# Editing a minibinder against a nucleotidyltransferase domain protein

The target was a polymerase beta nucleotidyltransferase domain-containing protein from Bacillota.

Target sequence: MESREALQQIKDIVLSSMASHDVQIYLFGSWARGEQKQSSDVDIAIEGKQNMASSICMLREKLEESNVPYRVDLVDMQFASKILLQKIRQEGILWKKYKNA

Starting binder sequence: SMNETLQLLIELMKTDYELFVKQVEKLIEETKEDAPDVVSNMVRIMMAEGLPDEAYEFIKVVSKFLPNDKIIKRLLRRVEERIRRR

Co-folded model of the target and the binder:
């Protein structure tokens, strides 16, 4: 599976799993910067005001059970430091907006 | 907030290990059936913030309180693998 196709499959899984949540979702890290290597994890951040702990862990399981050839790291932005939040907002590529954004 | 709790745990890991362990036990007791999910999110944040050794120590301590939890067992292996790849 080519990298562009794999990334789209990851995006589809993430967006379908989080469709019922009013959240913002970003691709960040090396894949967002175009600096990814063959071993690079796909870094995805999820921003929301509600408790998402179990929903994100269920999404992690879906991604691990899928046949995507990359490891996916999901970050719940509610647990993130200010420094990490700045990094995500500075370099992130928006995959999903809040419903009223 | 969960970030404040996480930062306290990281600080205690460095400054008062006995209290760190007690605070981990308290976190598990307070979060009950949600504990594996909360721990998973904290570990992922520590990894994203460039703190894999701290994440490893944290998940090792958690695994002693939750030795049979499948989420915790898998998370421990993922952290070990990340450290090995460095």
């Amino acid at each position: 599976m080519e990298s562009r196709e794999a990334l789209q499959q990851i995006k589809d899984i993430v967006l379908s799993s989080m469709a019922s949540h009013d959240v913002q979702i970003y691709l960040f890290g090396s894949w967002a910067r175009g600096e990814q290597k063959q071993s690079s994890d796909v870094d995805i951040a999820i921003e929301g005001k509600q408790n998402m702990a179990s929903s994100i862990c269920m999404l992690r399981e879906k991604l691990e059970e899928s046949n995507v050839p990359y490891r996916v790291d999901l970050v719940d932005m509610q647990f993130a430091s200010k420094i990490l939040l700045q990094k995500i907002r500075q370099e992130g590529i928006l995959w999903k907006k809040y419903k009223n954004a | 907030s969960m970030n404040e709790t996480l930062q306290l745990l990281i600080e205690l890991m460095k400054t008062d290990y006995e209290l760190f362990v007690k605070q981990v036990e308290k976190l598990i007791e307070e979060t009950k059936e949600d504990a594996p999910d909360v721990v998973s999110n904290m570990v992922r944040i520590m990894m994203a913030e460039g703190l894999p050794d701290e994440a490893y120590e944290f998940i090792k301590v958690v695994s002693k309180f939750l030795p049979n939890d499948k989420i915790i067992k898998r998370l421990l292996r993922r952290v070990e693998e990340r450290i090995r790849r460095r």

All structures and outcomes described here are computed predictions, and none was tested by experiment.

## Round 1: M42F

The M42F variant was predicted to bind the target far worse than the starting design. Binder M42, in helix 3, had packed against target F79, and with phenylalanine in its place the complex could not be modelled reliably. Two aromatic rings can pack well together, but a rigid ring may not have fitted a space that flexible methionine could adapt to. The starting design remained the current lead.

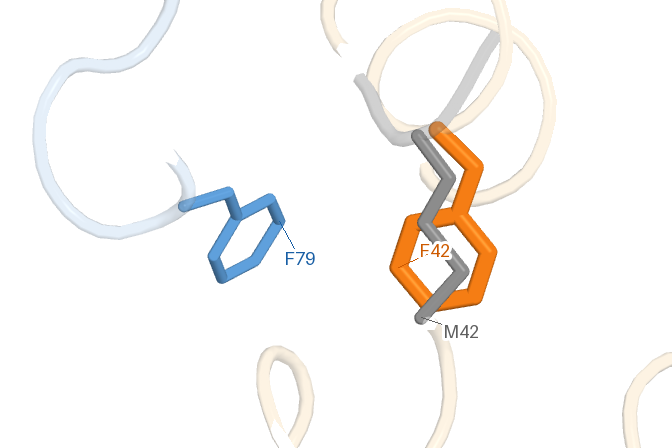
M42F beside target F79, with the old side chain in gray, the new one in orange and the target residue in blue. Here and below, any dashes link polar atoms that lie close in one sampled model; the discussion ignores those that don't recur across predictions.

## Round 2: I71S

Against the target, the I71S form was predicted to perform worse than the current lead, and it was dropped. Binder I71, in helix 5, had no consistent contact with the target, and the variant's placement was uncertain, so contacts did not explain the result. Small, polar serine may have weakened the helix or its packing within the binder.

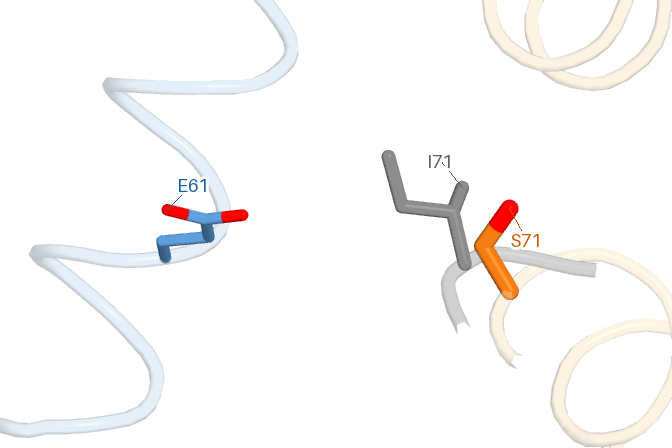
I71S on the binder, shown with target E61.

## Round 3: M2L

M2L, within the binding region, was predicted to disfavor binding and was not kept. Binder M2, in helix 1, had rested on target F79, whereas the leucine variant had no well-defined position on the target. Both side chains are hydrophobic and similar in volume, which suggested that shape or reach mattered here.

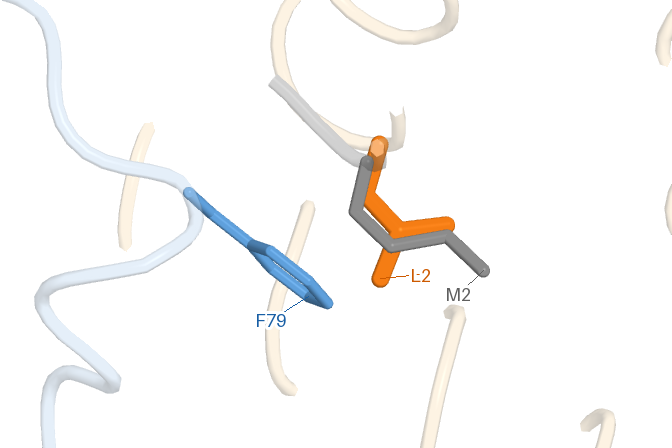
M2L on the binder, shown with target F79.

## Round 4: R44E

The computed outcome of R44E was no real change in binding. Binder R44, in helix 3, had formed a salt bridge with target D73 while lying against the like-charged target R60. Glutamate reversed the arrangement, pairing with R60 but sitting near the negative D73, so one electrostatic compromise probably replaced another.

Elsewhere, binder R74 gained packing against target E64, and binder R78 and R85 gained hydrogen bonds to the backbones of target V72 and S39, respectively. The current lead stayed as it was.

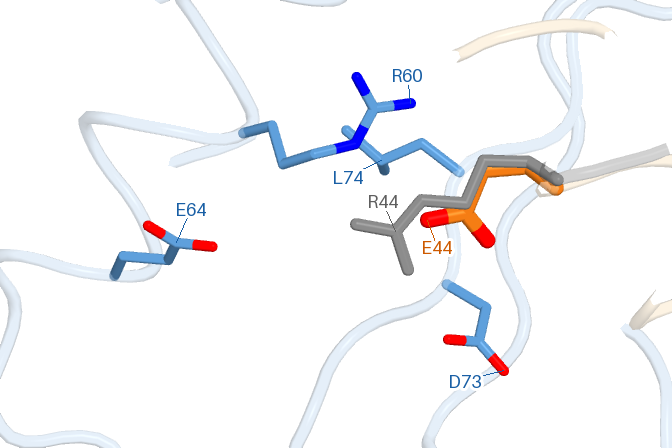
R44E among target R60, E64, D73 and L74.

## Round 5: R82Y

Introduced into this binder, R82Y was a large setback for predicted binding and was discarded. Binder R82, in helix 5, had made salt bridges with target D41 and D73. The tyrosine variant gave no dependable model of the complex. Arginine's broad, positive tip suits neighboring carboxylates, and a neutral ring presumably could not replace that attraction.

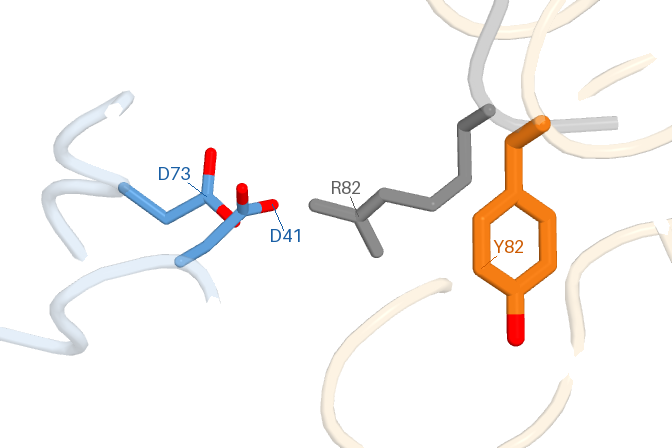
R82Y beside target D41 and D73.

## Round 6: R82H

The R82H variant was expected to bind the target worse than the current lead and was also set aside. Its docking was too uncertain to show what replaced the salt bridges to target D41 and D73. Histidine is shorter than arginine and mostly uncharged at neutral pH, so both edits at this position pointed to a need for a long, positive side chain.

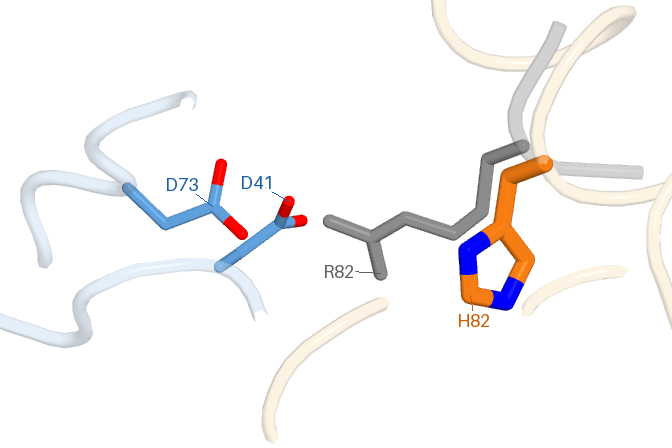
R82H beside target D41 and D73.

## Round 7: M2I

Against the target, the M2I form performed far worse than the current lead in the predictions, and it was not kept. Where binder M2 had touched target F79, no trustworthy contacts could be assigned to isoleucine. Isoleucine branches closer to the backbone than leucine does, which may have made it an even poorer stand-in for methionine.

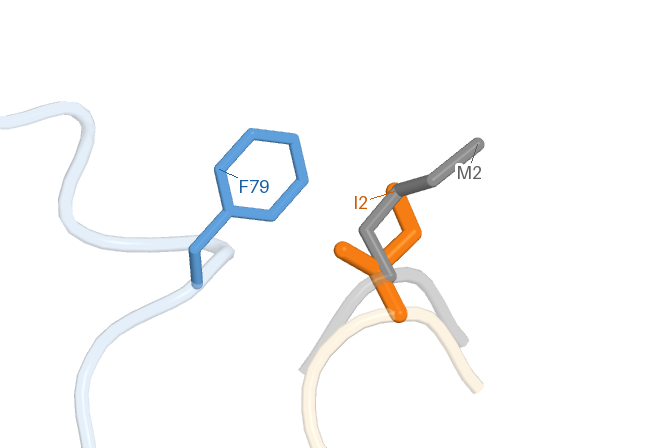
M2I on the binder, shown with target F79.

## Round 8: R78K

R78K, in binder helix 5, was predicted to disfavor binding strongly and was rejected. Binder R78 had formed salt bridges with target D41 and D73 and packed against target R71 despite their like charges. The lysine variant could not be placed with confidence. Since lysine kept the positive charge, the likely loss was arginine's flat guanidinium group, which can hydrogen-bond in several directions and stack against another arginine.

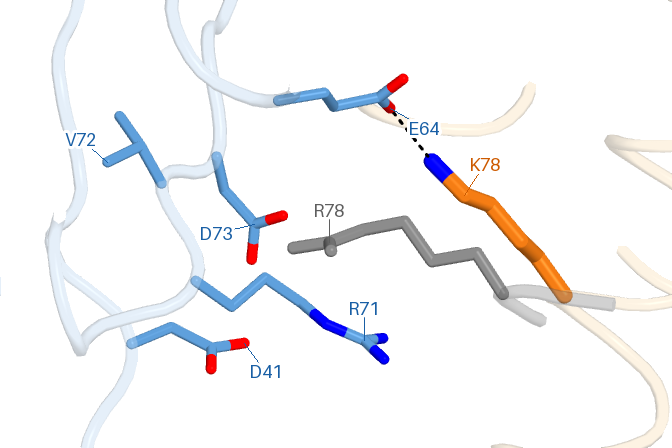
R78K among target D41, E64, R71, V72 and D73.

## Round 9: N3Y

The outcome of N3Y was a large loss of predicted binding, so asparagine stayed. Binder N3, in helix 1, had hydrogen-bonded to the backbone of target F79 and A80 while packing against F79. No clear binding arrangement emerged with tyrosine. A compact amide is well suited to exposed backbone, and the much longer tyrosine probably could not reproduce that geometry.

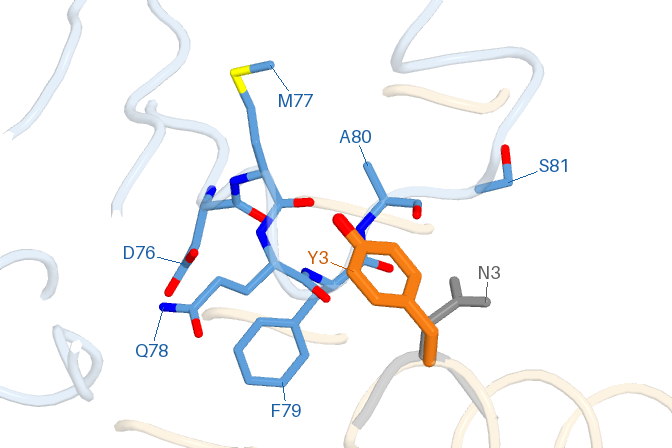
The N3Y variant laid onto the earlier design's pose, with target residues D76 through S81.

## Round 10: R44V

Introduced into this binder, R44V was neutral for predicted binding and was not carried forward. Valine gave up the salt bridge to target D73, removed the positive charge beside target R60, and packed against target D73 and V75. Binder R74 also gained packing against target E64, and binder R78 a hydrogen bond to the backbone of target V72. The gains and losses appeared to cancel, so relieving the repulsion from R60 was not enough in this variant.

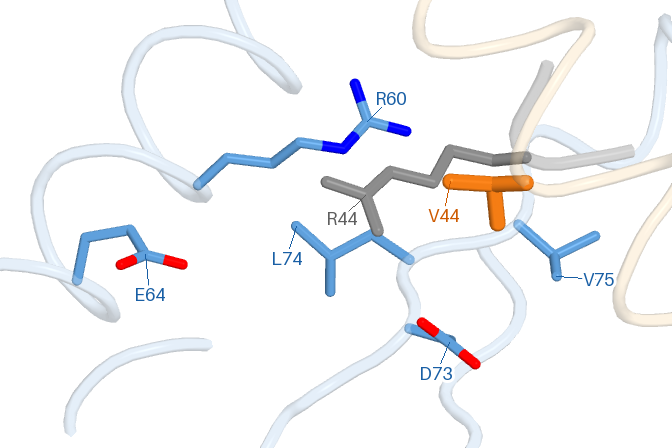
R44V among target R60, E64, D73, L74 and V75.

## Round 11: E81D

The E81D variant was predicted to bind about as well as the current lead, which was retained. Binder E81, in helix 5, had formed a salt bridge with target R71, while the shorter aspartate made no lasting target contact. Meanwhile, binder N41 gained packing against target D76, and binder R78 a hydrogen bond to the backbone of target V72. Either the bridge contributed little or these contacts made up for it.

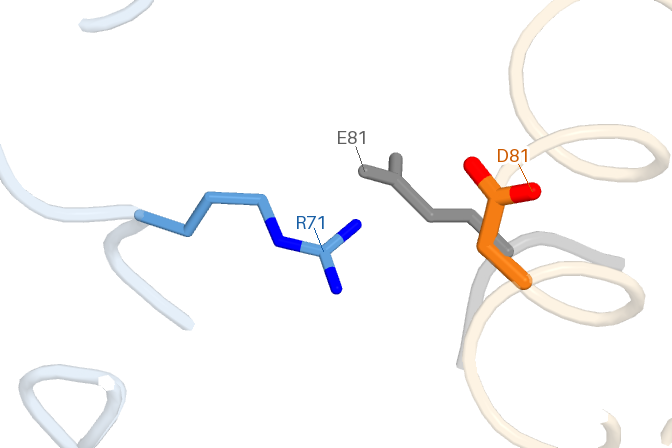
E81D on the binder, shown with target R71.

## Round 12: N41L

Against the target, the N41L form was computed to perform far worse than the current lead, and it was dropped. Binder N41, in helix 3, had hydrogen-bonded to target R60 and leaned on target F79. The leucine variant's position on the target was unresolved. Leucine resembles asparagine in outline but has no side-chain hydrogen-bonding groups, which suggested that this site needed polarity even beside an aromatic ring.

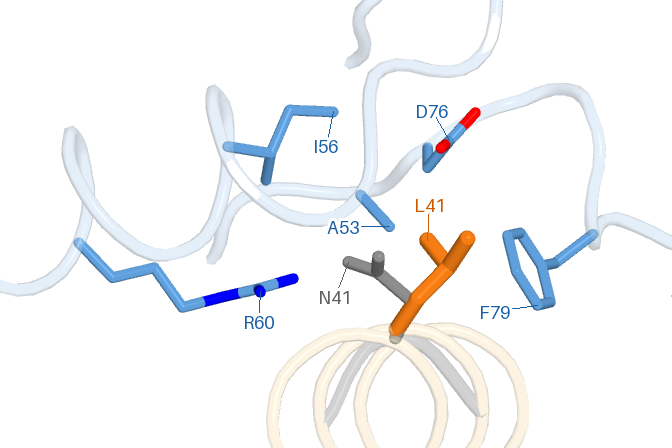
The N41L variant laid onto the earlier design's pose, with target A53, I56, R60, D76 and F79.

## Round 13: M2V

M2V, within the binding region, strongly disfavored modelled binding and was discarded. The contact between binder M2 and target F79 gave way to a complex too uncertain to interpret. Valine is short and, like isoleucine, branches next to the backbone, strengthening the inference that limited reach and early branching suited this position poorly.

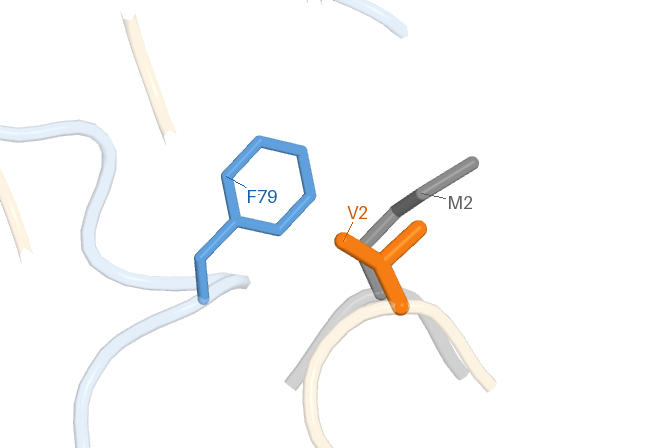
M2V on the binder, shown with target F79.

## Round 14: D37A

The predicted outcome of D37A was a gain in binding. Binder D37, in helix 3, had lain against target A53, S54 and C57 with no salt bridge or hydrogen bond to them. Alanine kept only the contact with A53. Shielding a carboxylate from water without a partner is costly, so a small nonpolar group probably suited this uncharged patch better, and alanine's preference for helices may have helped. The D37A variant became the current lead.

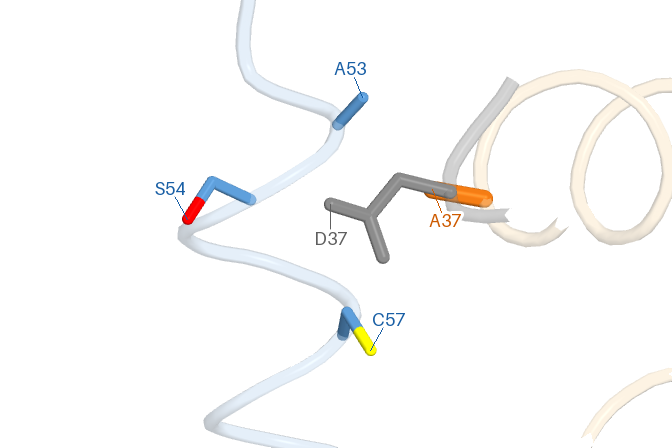
D37A beside target A53, S54 and C57.

## Round 15: R44Y

Introduced into the binder carrying D37A, R44Y was a large improvement for predicted binding. Tyrosine packed against both target R60 and D73, giving up arginine's salt bridge with D73 but also its repulsion from R60. In helix 5, binder R85 gained a salt bridge with target D41 and a hydrogen bond to the backbone of target S39.

Glutamate and valine had also removed the positive charge, without benefit, although before D37A was present. The likely advantage was therefore a broad, neutral ring that could lie against both oppositely charged neighbors and repel neither. D37A+R44Y became the current lead.

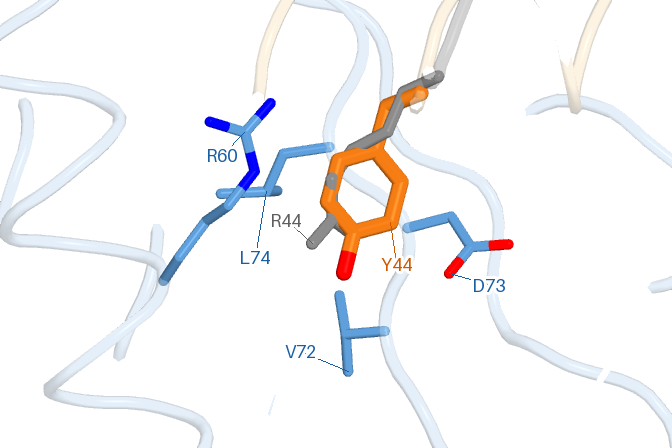
R44Y among target R60, V72, D73 and L74.

## Round 16: E81H

The E81H variant was expected to bind about as well as the current lead and was not adopted. Histidine replaced the salt bridge to target R71 with a hydrogen bond and packing against the same residue. Elsewhere, binder N3 lost its hydrogen bonds to the backbone of target F79 and A80, and binder A48 lost contact with target L84. Together with E81D, this suggested that the salt bridge at binder position 81 was dispensable.

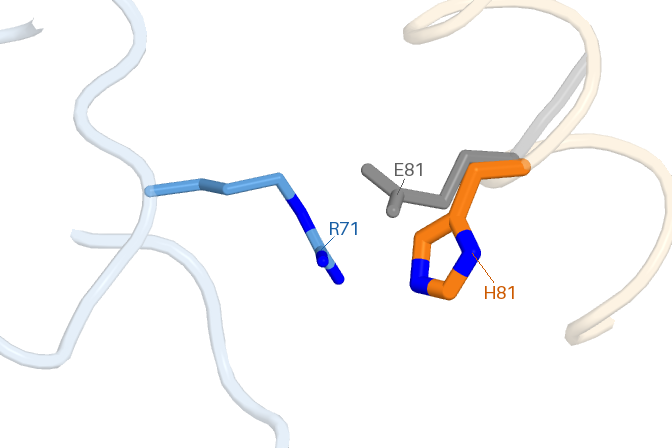
E81H on the binder, shown with target R71.

## Round 17: I45K

Against the target, the I45K form was predicted to perform far worse than the current lead, and it was rejected. Binder I45, in helix 3, had sat against the nonpolar target residues V75, F79 and A80. Lysine touched only F79, packing against it and hydrogen-bonding to its backbone. Binder I71 gained contact with target E61, but binder N3 lost its hydrogen bond to the backbone of target A80, and binder A48 parted from target L84. Placing a charge in this hydrophobic patch probably cost more than the new contacts returned.

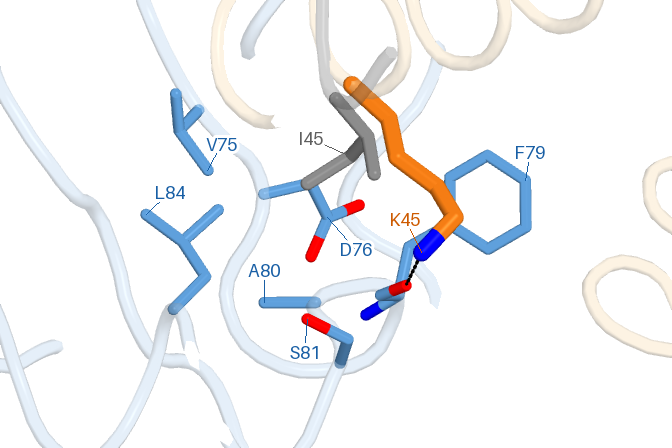
I45K among target V75, D76, F79, A80, S81 and L84.

## Round 18: M2F

M2F, within the binding region, had a neutral influence on computed binding, so methionine stayed. Phenylalanine preserved the packing against target F79. Binder R82 regained a salt bridge with target D41 that the current lead's model lacked, while binder N3 lost its hydrogen bond to the backbone of target F79 and binder A48 lost contact with target L84. Phenylalanine may have offered the reach that leucine, isoleucine and valine lacked, though those were tried on an earlier lead.

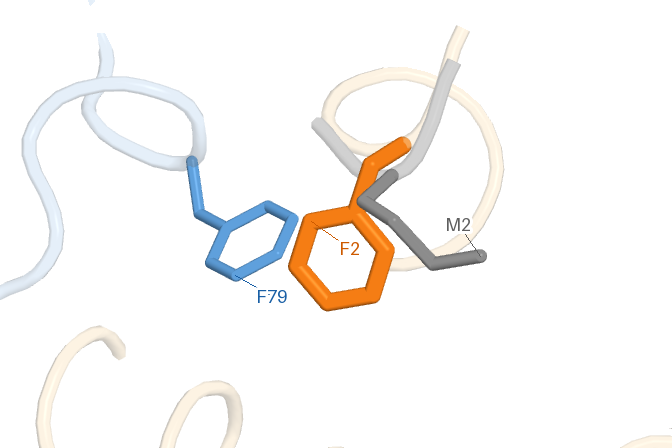
M2F on the binder, shown with target F79.

## Round 19: I45A

The outcome of I45A was a gain in predicted binding, and the edit was kept. Alanine retained isoleucine's contact with target F79 but no longer reached target V75 or A80. In exchange, binder N3 gained packing against target A80, and binder E49 against target S81. A smaller side chain may have let the surrounding surfaces settle together, without the charge that lysine had brought. As with D37A, the edited residue touched less of the target while the design improved.

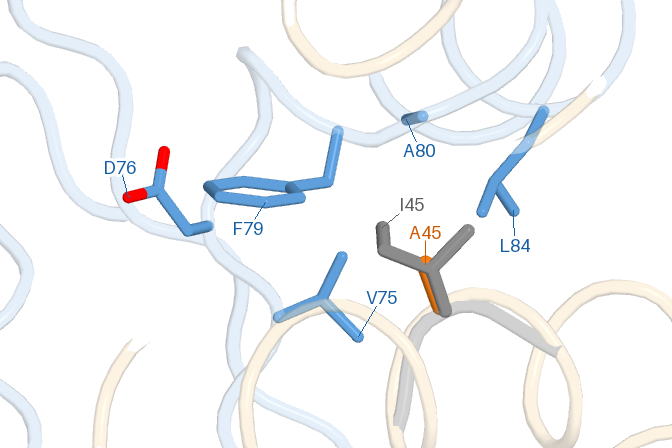
I45A among target V75, D76, F79, A80 and L84.

## The resulting design

The best design overall carried D37A+R44Y+I45A, all in helix 3. It was predicted to bind far better than the starting design, and its interface was modelled with confidence.

Final binder sequence: SMNETLQLLIELMKTDYELFVKQVEKLIEETKEDAPAVVSNMVYAMMAEGLPDEAYEFIKVVSKFLPNDKIIKRLLRRVEERIRRR

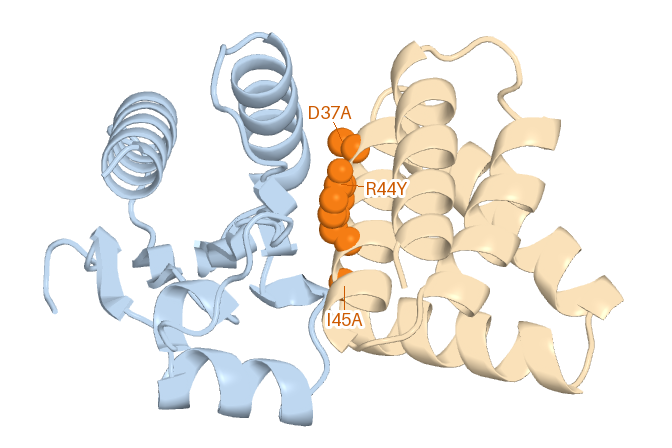
The whole final complex, with the target in pale blue, the binder in pale orange and the side chains changed by D37A+R44Y+I45A as orange spheres.

## What this target wants from a binder

The predictions favored a binder that surrounded target F79, using binder M2, N3, V38, N41, M42 and A45 in the final model. Binder position 2 did best with a long hydrophobic side chain, methionine or phenylalanine, and position 42 preferred methionine to phenylalanine. Asparagine was favored at binder positions 3 and 41, the first hydrogen-bonding to target backbone and the second to target R60 and D76. Nearby, binder A48 touched target L84 and binder E49 engaged target S81 and L84, although neither binder residue was varied.

Along helix 3, the predictions favored small, nonpolar alanine at binder positions 37 and 45, and a neutral aromatic side chain, tyrosine, at position 44 against target R60 and D73. In helix 5, they favored arginine at binder positions 78 and 82, facing the acidic patch of target D41 and D73, which binder R85 also reached. Binder position 81 was more tolerant, accepting aspartate or histidine.

The predictions argued against branched aliphatic residues at binder position 2, the bulky rings tried at 3 and 42, leucine at 41, aspartate at 37, lysine at 45 and serine at 71. They also disfavored every replacement tried for binder R78 or R82, even the one that preserved the charge.